The target is a ferric uptake regulator family protein from an unclassified Acinetobacter.

Target sequence: MNYLNIKNQEAAKLYELLCDSNLQVTIARLVILGIIKQSEDELTAAQIMRHTAFRTAKISFGVVYATLNTLEKAGLIERFKQGREQARYAFHLRS

Starting antibody Fv, numbered sequentially along each chain: VH: QVQLVQSGAEVKKPGASVKVSCKASGYTSTRYSINWVRQAPGQGLEWMGWIKFYDGETNYAQKVQGRVTMTADTSTSTAYMDLRSLRSDDTAVYYCARLGTRLTASLGDYKSVWGQGTTVTVSS VL: DIVMTQTPLSLSVTPGQPASISCKSSQSLLDFFGLSKLYWYLQKPGQPPQLLIYEASNRASGVPDRFSGSGSGTDFTLKISRVEAEDVGIYYCMQSFWEINTFGQGTKVEIK

Co-folded model of the target and the binder:
Amino acid sequence: MNYLNIKNQEAAKLYELLCDSNLQVTIARLVILGIIKQSEDELTAAQIMRHTAFRTAKISFGVVYATLNTLEKAGLIERFKQGREQARYAFHLRS
Amino acid sequence: QVQLVQSGAEVKKPGASVKVSCKASGYTSTRYSINWVRQAPGQGLEWMGWIKFYDGETNYAQKVQGRVTMTADTSTSTAYMDLRSLRSDDTAVYYCARLGTRLTASLGDYKSVWGQGTTVTVSS
Amino acid sequence: DIVMTQTPLSLSVTPGQPASISCKSSQSLLDFFGLSKLYWYLQKPGQPPQLLIYEASNRASGVPDRFSGSGSGTDFTLKISRVEAEDVGIYYCMQSFWEINTFGQGTKVEIK
């Protein structure tokens, strides 16, 4: 697979995931899903908001939890919560 | 606190196989990758591949494709690298590592964690 | 395959003086976000490597601010503003574009 095609395929893959889930493509959804998909691990909302891509996109903090809820409901990410800890989010590994 | 501890040194003959273990401790999640990196005497670092701990997905460097198998056992938090058809130029220190290339909750930040290394000597 | 080329391969520095190491990639390392997937490691004598710089220019936790990374896409530089004795070792750049990791050849830094 061509290195440049991997870069295009990454963007196209995120767009495809949102469209296939019947979600409008927004900057917040693309960026937040992309951060989670690139992670090796579960991330809290605070860690997502600390990511350079999030800060560069100038996404409002007020839309973060709504976006996470939408992506979870669509089956694109998983939510994990143990006891009183903050929820953590990971890319959905399989359907 | 977070550690990777590897199995001990190995001496092998050409044509044999070696299986190096890498036990992870201090992690609260299995959603991470273990990379294998080797270093021949007096040489630079050579990436061999990674394995995702949770689902066992692998990606191998082209140079070792076909001779390497990486596995993981989540019940023991141990990753394995099995290199077959050994040659003298496979003599190296083999490291398992979290390279620190991605933000993770388990480490809290971009941070690398390396095993102590396993010396594998291939000689007749 | 992406080739990572470091220069110089060896560097002898008077203590307190600056050092600069170049790393060039055969292809752009920019990801979806426009971040360069370029990393710097230091391997001190007898130790495993340690991460110094992530995504071209960000210091990893605990790394002194005399280390700085710069560059984007294909051309990258690691600078040490004042070399200290503890900085001796071999410096590697590494690309981590999506699915493959590739190290440069390494740059050995010694004290004169």

All structures and outcomes here are computational predictions of the binding interface, not measurements.

## Trial 1: Light-chain 31

Q: What is the predicted effect of light-chain D31G on binding?

A: Negative. Asp31, in CDR-L1, only grazes target Lys7, Glu10 and Gln38, and glycine loses the last of these. Heavy-chain hydrogen bonds to target Asp41 and Glu42 also disappear, so a more flexible loop may unsettle the wider fit.

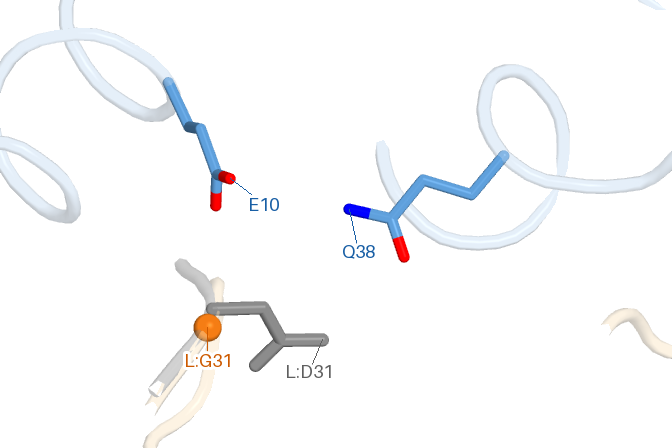
Light-chain D31G near target Glu10 and Gln38, with the old side chain gray, the new orange and the target blue. Each close-up shows one of several predicted models, with close polar atoms joined by dashes; some don't hold up in repeat predictions, and the text doesn't count them.

## Trial 2: Heavy-chain 31 and 103, light-chain 35

Q: Is predicted binding diminished by heavy-chain R31Y and L103I with light-chain L35T?

A: Yes, greatly. In the starting design, CDR-H1's Arg31 forms salt bridges with target Glu42 and Glu78, while Leu103 rests on target Gln47 and Leu35 on target Thr52. The variant has no reliable placement. Losing the positive charge is a plausible cause, though no change is isolated.

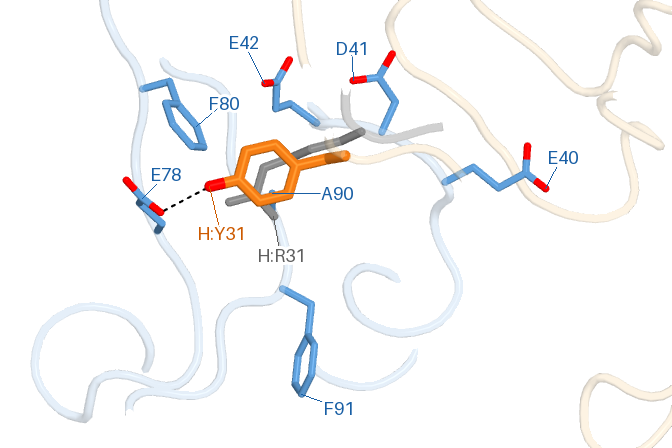
Heavy-chain R31Y with target Glu42, Glu78 and Phe80.

## Trial 3: Heavy-chain 110, light-chain 35

Q: Suppose we introduce heavy-chain Y110W and light-chain L35N. Is binding predicted to drop?

A: Yes, sharply. Tyr110, in CDR-H3, brushes target His51, and Leu35, in CDR-L1, sits against neighboring Thr52. Extra bulk or polarity may suit this patch poorly, but the modelled complex is too uncertain to say.

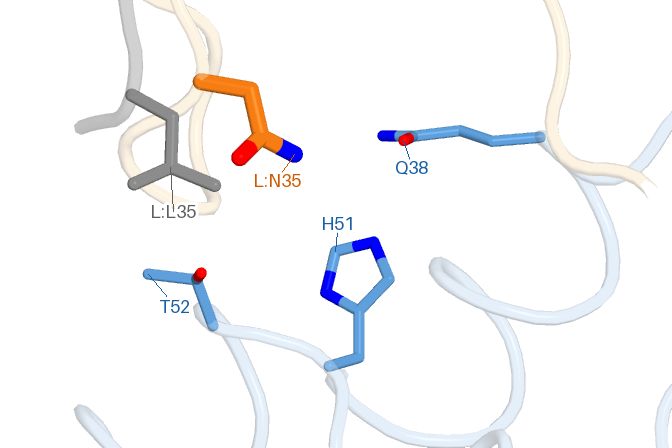
Light-chain L35N with target Gln38, His51 and Thr52.

## Trial 4: Heavy-chain 29 and 101

Q: Is heavy-chain S29A with T101V a predicted gain-of-binding variant?

A: No, it loses binding. Both changes remove a hydroxyl. Ser29 hydrogen-bonds to target Asp41, whereas Thr101 has no consistent partner. The missing bond could matter, but no dependable structure emerges to confirm it.

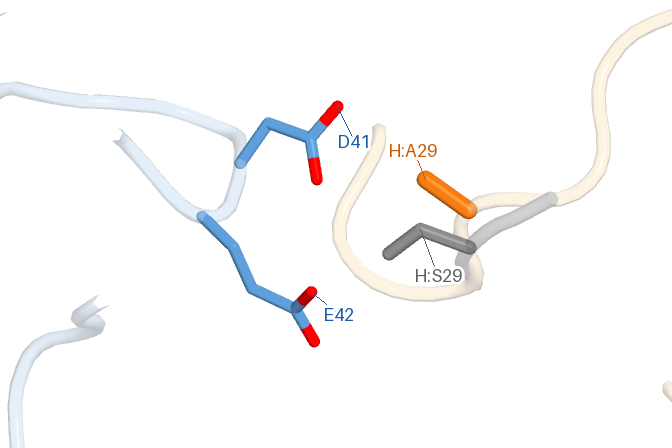
Heavy-chain S29A laid onto the earlier design's pose, beside target Asp41 and Glu42.

## Trial 5: Heavy-chain 31 and 32, light-chain 32

Q: Do heavy-chain R31T and Y32N with light-chain F32Y help, hurt or leave predicted binding alone?

A: They hurt badly. Threonine cannot make Arg31's salt bridges. Heavy-chain Tyr32 shares a backbone hydrogen bond with target Glu40, and light-chain Phe32 lies against target Glu10, Ala11 and Leu14. With no trustworthy arrangement for the variant, the cause stays unresolved.

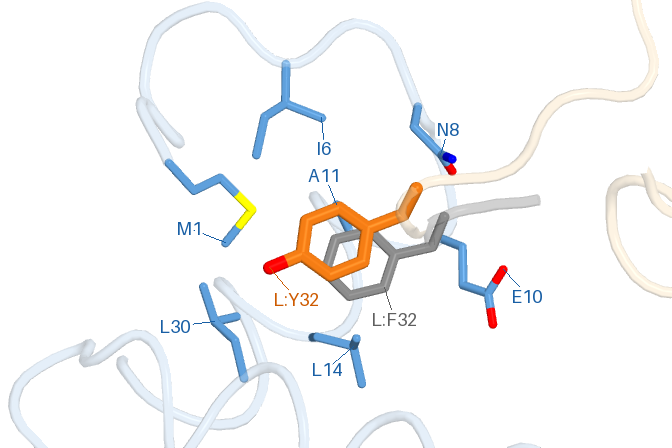
Light-chain F32Y with target Glu10, Ala11 and Leu14.

## Trial 6: Heavy-chain 33

Q: How would you characterise the predicted outcome of heavy-chain S33Y?

A: Essentially unchanged binding. Serine only skims target Glu40; tyrosine leans against it and bonds to it through the backbone. Heavy-chain Arg98 gains a salt bridge to target Asp41, but contacts with target Gln47 and Thr52 vanish, perhaps cancelling the gains.

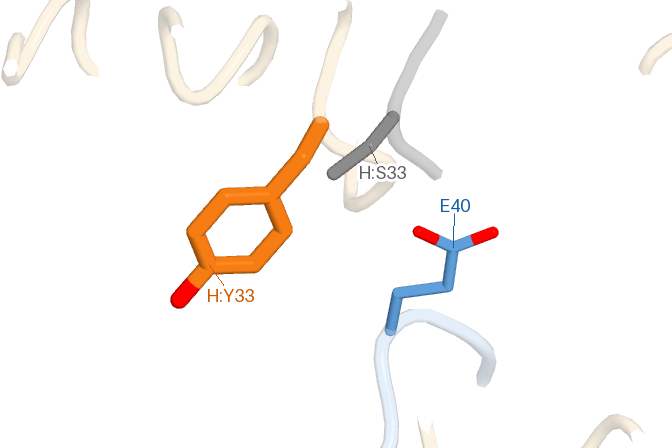
Heavy-chain S33Y beside target Glu40.

## Trial 7: Heavy-chain 55, 102 and 103

Q: What is the predicted effect of heavy-chain D55Y, R102G and L103I?

A: Neutral. Tyr55, in CDR-H2, gains a hydrogen bond to target Glu78, and Ile103 adds packing against target Leu43 and His51. Meanwhile, Gly102 gives up arginine's bond to target Gln38, and the antibody shifts, breaking heavy-chain Arg31's salt bridge to Glu78. It looks like an even trade.

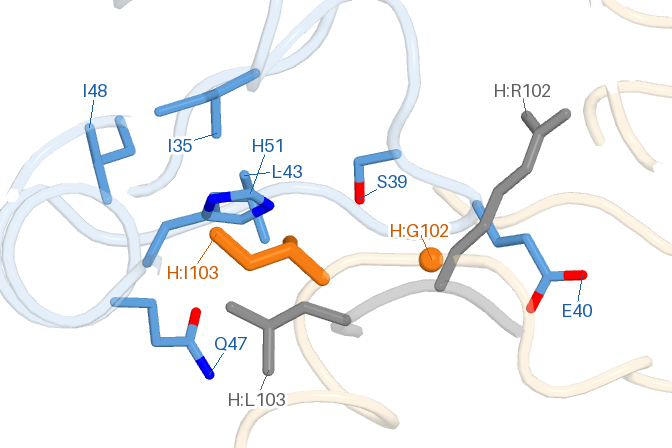
Heavy-chain L103I and R102G with target Glu40, Leu43, Gln47 and His51.

## Trial 8: Light-chain 30

Q: Does light-chain L30I diminish predicted binding?

A: No, it stays about level. Leucine scarcely reaches target Tyr3, and isoleucine has no lasting contact, so little seems to be at stake. The starting design remains the current lead.

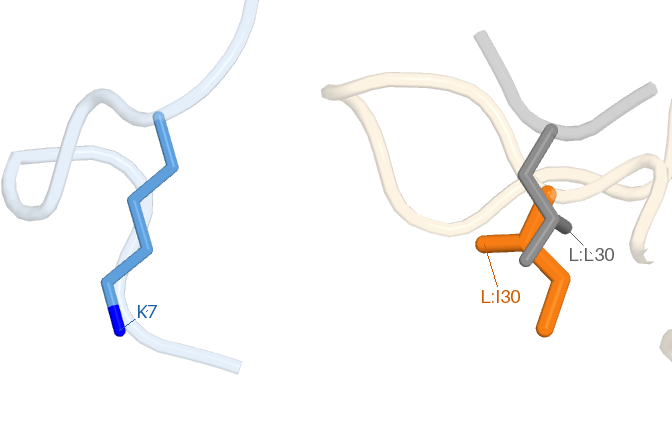
Light-chain L30I near target Lys7.

## Trial 9: Heavy-chain 107, light-chain 33 and 98

Q: Assume heavy-chain L107P with light-chain F33L and W98N. Is binding predicted to drop?

A: No, it is predicted to rise, and this becomes the current lead. In CDR-L3, Trp98's packing against target Ile6 and Glu10 gives way to Asn98's hydrogen bonds with the backbone of target Lys7, Gln9 and Glu10. A small amide plausibly suits that exposed backbone.

Leu33 keeps only part of phenylalanine's footprint, on target Val31 and Ala53, and position 107 has no stable contact either way. The antibody also repositions, with heavy-chain Leu103 now lying against target Ile35, Gln38, Ser39 and His51. No single change can claim the credit.

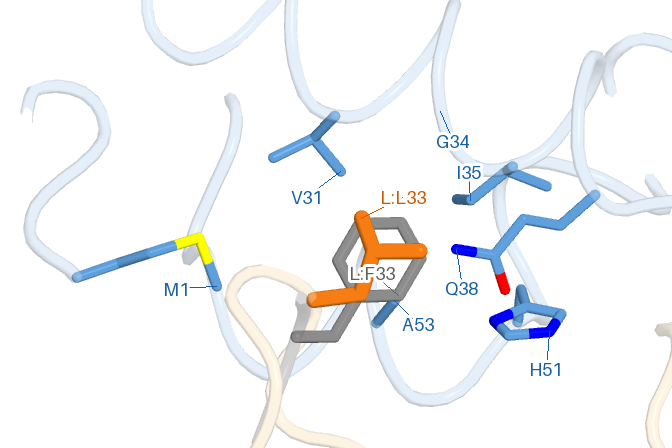
Light-chain F33L with target Val31, Ile35 and Ala53.

## Trial 10: Heavy-chain 102, light-chain 97

Q: Should heavy-chain R102Y with light-chain F97G count as a predicted gain?

A: No, binding weakens. Tyr102 still rests on target Gln38 and Glu40 but lacks arginine's bonds to the backbone of target Lys37 and Ser39. Gly97 loses a faint contact with target Asn8, and light-chain Asn98 sheds backbone bonds, suggesting a loosened CDR-L3.

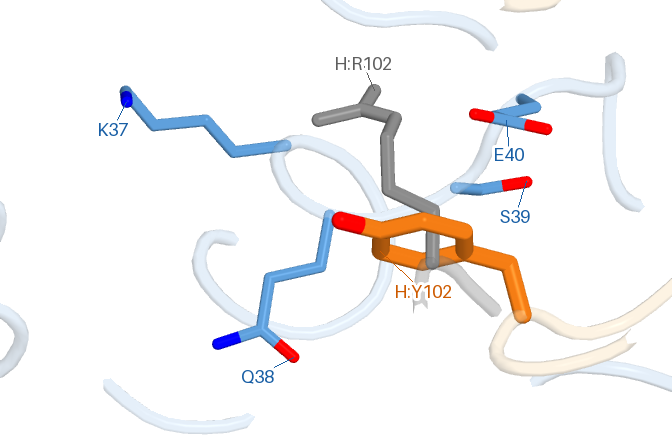
Heavy-chain R102Y with target Lys37, Gln38, Ser39 and Glu40.

## Trial 11: Heavy-chain 31 and 103

Q: Rate heavy-chain R31Y with L103P: predicted to help, hurt or be neutral?

A: It hurts severely. Tyrosine cannot replace Arg31's salt bridge to target Glu78. Leu103 makes backbone hydrogen bonds with target Gln38 and Glu40, and proline has no backbone NH to donate. Either could explain why no convincing complex forms.

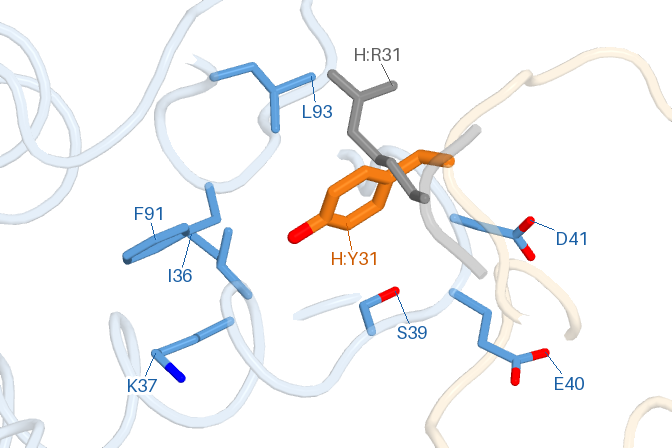
Heavy-chain R31Y with target Glu40, Asp41 and Phe91.

## Trial 12: Heavy-chain 32, 57 and 103

Q: Characterise the predicted outcome of heavy-chain Y32K, E57L and L103A.

A: Impaired binding. Lys32 swaps packing on target Glu40 for a salt bridge to Asp41, and Leu57 drops a marginal contact with target Lys13. Ala103 merely grazes target Ser39, forfeiting leucine's packing and backbone bonds. That loss probably outweighs the new charge pair.

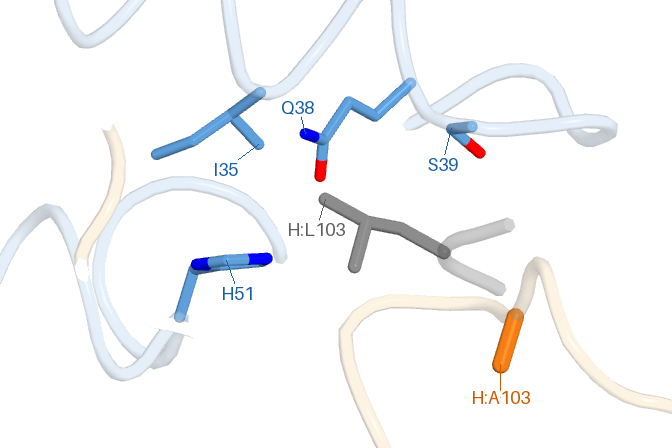
Heavy-chain L103A with target Ile35, Gln38, Ser39 and His51.

## Trial 13: Heavy-chain 103 and 106

Q: How do heavy-chain L103I and S106D affect predicted binding?

A: Positively, and both enter the current lead. Ile103 keeps leucine's contacts and adds a backbone hydrogen bond to target Ser39. Isoleucine favors an extended backbone, which may suit this pairing. Neither Ser106 nor Asp106 holds onto the target, though an indirect contribution is possible.

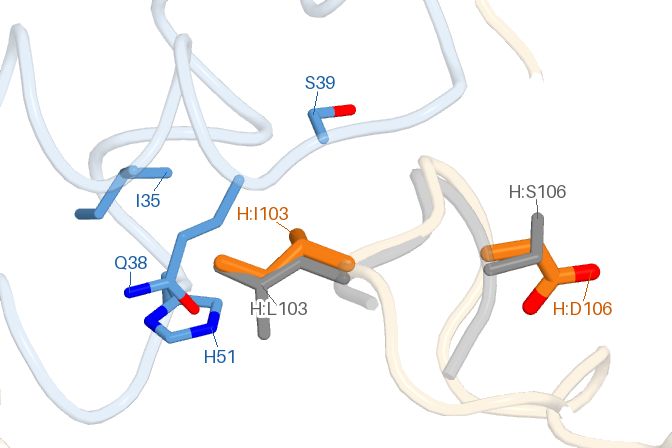
Heavy-chain L103I and S106D with target Ile35, Gln38, Ser39 and His51.

## Trial 14: Heavy-chain 31, light-chain 37 and 98

Q: Is predicted binding diminished by heavy-chain R31V with light-chain K37A and N98T?

A: Yes, drastically. Val31 touches target Glu40 and Asp41 but lacks arginine's bond to the backbone of target Phe91. Ala37 loses lysine's bond to target Gln38, and Thr98 loses asparagine's bond to the backbone of target Glu10. These losses likely add up.

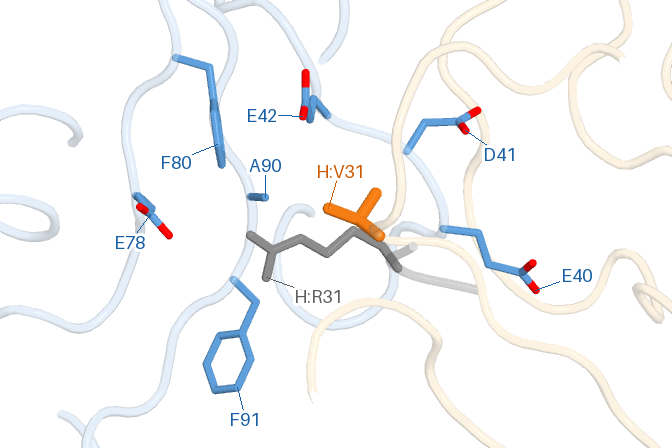
Heavy-chain R31V with target Glu40, Asp41 and Phe91.

## Trial 15: Heavy-chain 102

Q: If heavy-chain R102G is introduced alone, is binding predicted to drop?

A: No, it rises, giving the next current lead. Arginine bonds to the backbone of target Ser39 and packs against Glu40, while glycine hardly touches the target. Heavy-chain Glu57 gains a salt bridge to target Lys13, but local contacts don't explain the improvement. Glycine may ease strain beside Ile103, although it brings no net gain amid trial 7's different surroundings.

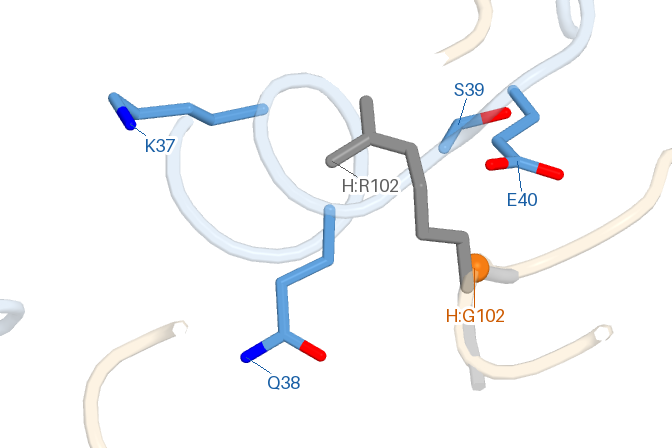
Heavy-chain R102G with target Gln38, Ser39 and Glu40.

## Trial 16: Light-chain 35

Q: Is light-chain L35W predicted to gain binding?

A: No, it loses binding. Leucine sits against target His51; tryptophan reaches Arg55 instead, and light-chain Leu33 loses touch with target Ala53. The large ring seems to disturb a fit that suits a medium-sized hydrophobic side chain.

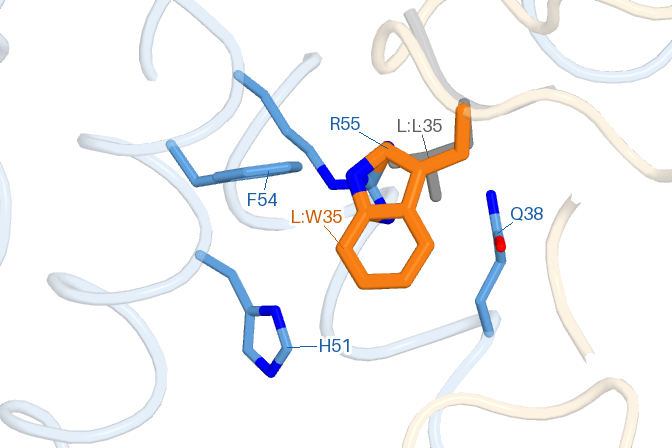
Light-chain L35W with target His51 and Arg55.

## Trial 17: Heavy-chain 104, light-chain 32 and 97

Q: Rate the predicted effect of heavy-chain T104I with light-chain F32Y and F97Y.

A: It helps, and all three join the current lead. Tyr32 keeps phenylalanine's packing, extends it to target Asn8 and Gly34, and hydrogen-bonds to target Gln38. Tyr97 turns a glancing contact with Asn8 into a hydrogen bond. Ile104, like threonine, just brushes target Asp41 and Leu43. The two hydroxyls are the likely contributors, though neither is tested alone.

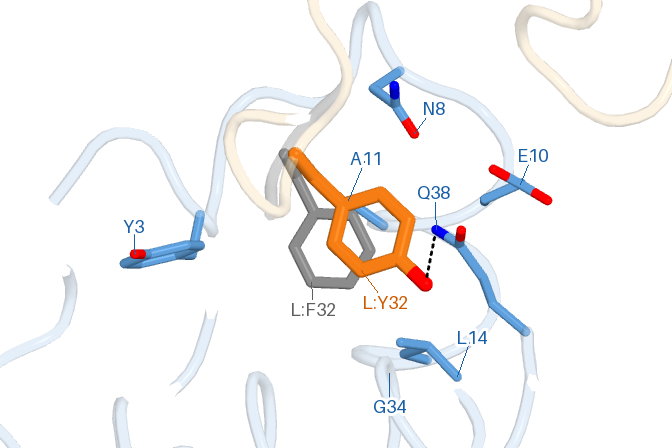
Light-chain F32Y with target Asn8, Glu10, Leu14 and Gln38.

## Trial 18: Heavy-chain 31 and 52, light-chain 33

Q: Characterise the predicted outcome of heavy-chain R31E and K52R with light-chain L33R.

A: Severely impaired binding, with no credible placement. Glu31 would put a negative charge where arginine pairs with target Glu78. Arg52 retains lysine's positive charge near target Lys37, and Arg33 would bring charge to leucine's greasy patch around target Val31 and Ile35. Any of these mismatches could contribute.

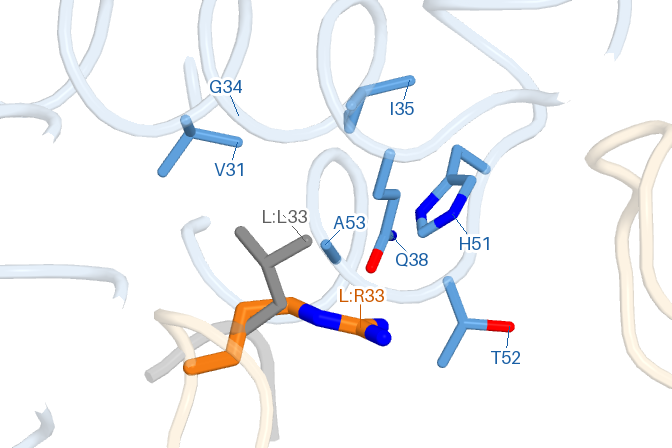
Light-chain L33R with target Val31, Gly34, Ile35 and Ala53.

## What this target wants

The best design comes from trial 17 and is predicted to bind far better than the start, with a confidently modelled interface. It carries heavy-chain R102G, L103I, T104I, S106D and L107P, plus light-chain F32Y, F33L, F97Y and W98N.

Final sequence: VH: QVQLVQSGAEVKKPGASVKVSCKASGYTSTRYSINWVRQAPGQGLEWMGWIKFYDGETNYAQKVQGRVTMTADTSTSTAYMDLRSLRSDDTAVYYCARLGTGIIADPGDYKSVWGQGTTVTVSS VL: DIVMTQTPLSLSVTPGQPASISCKSSQSLLDYLGLSKLYWYLQKPGQPPQLLIYEASNRASGVPDRFSGSGSGTDFTLKISRVEAEDVGIYYCMQSYNEINTFGQGTKVEIK

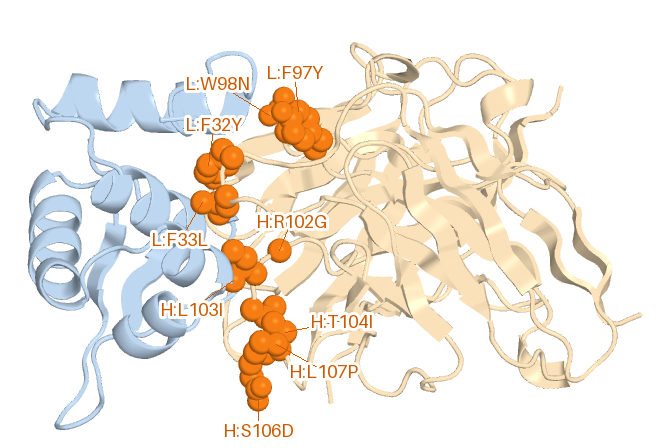
The whole final complex, with the target pale blue, the binder pale orange and side chains that differ from the start as orange spheres.

On the heavy chain, the predictions favor positive charge facing the target's acidic residues: Arg31 against Glu78 and Arg98 against Glu40. Every variant replacing Arg31 fares far worse, although each has other changes too. Position 103 favors a branched hydrophobic residue whose backbone can pair with target Gln38 through Glu40, with glycine before it.

On the light chain, they favor leucine at 33, against target Val31 and Ile35, and at 35, against target His51. Hydrogen bonding completes the fit: Tyr32, Asp31 and Lys37 meet target Gln38, Tyr97 meets target Asn8, and Asn98 meets the backbone of target Gln9 and Glu10.

The predictions discourage glycine at light-chain 31 and tryptophan at light-chain 35. Less certainly, since these come only in combination, they discourage alanine or proline at heavy-chain 103, charge at light-chain 33 and small polar residues at light-chain 35.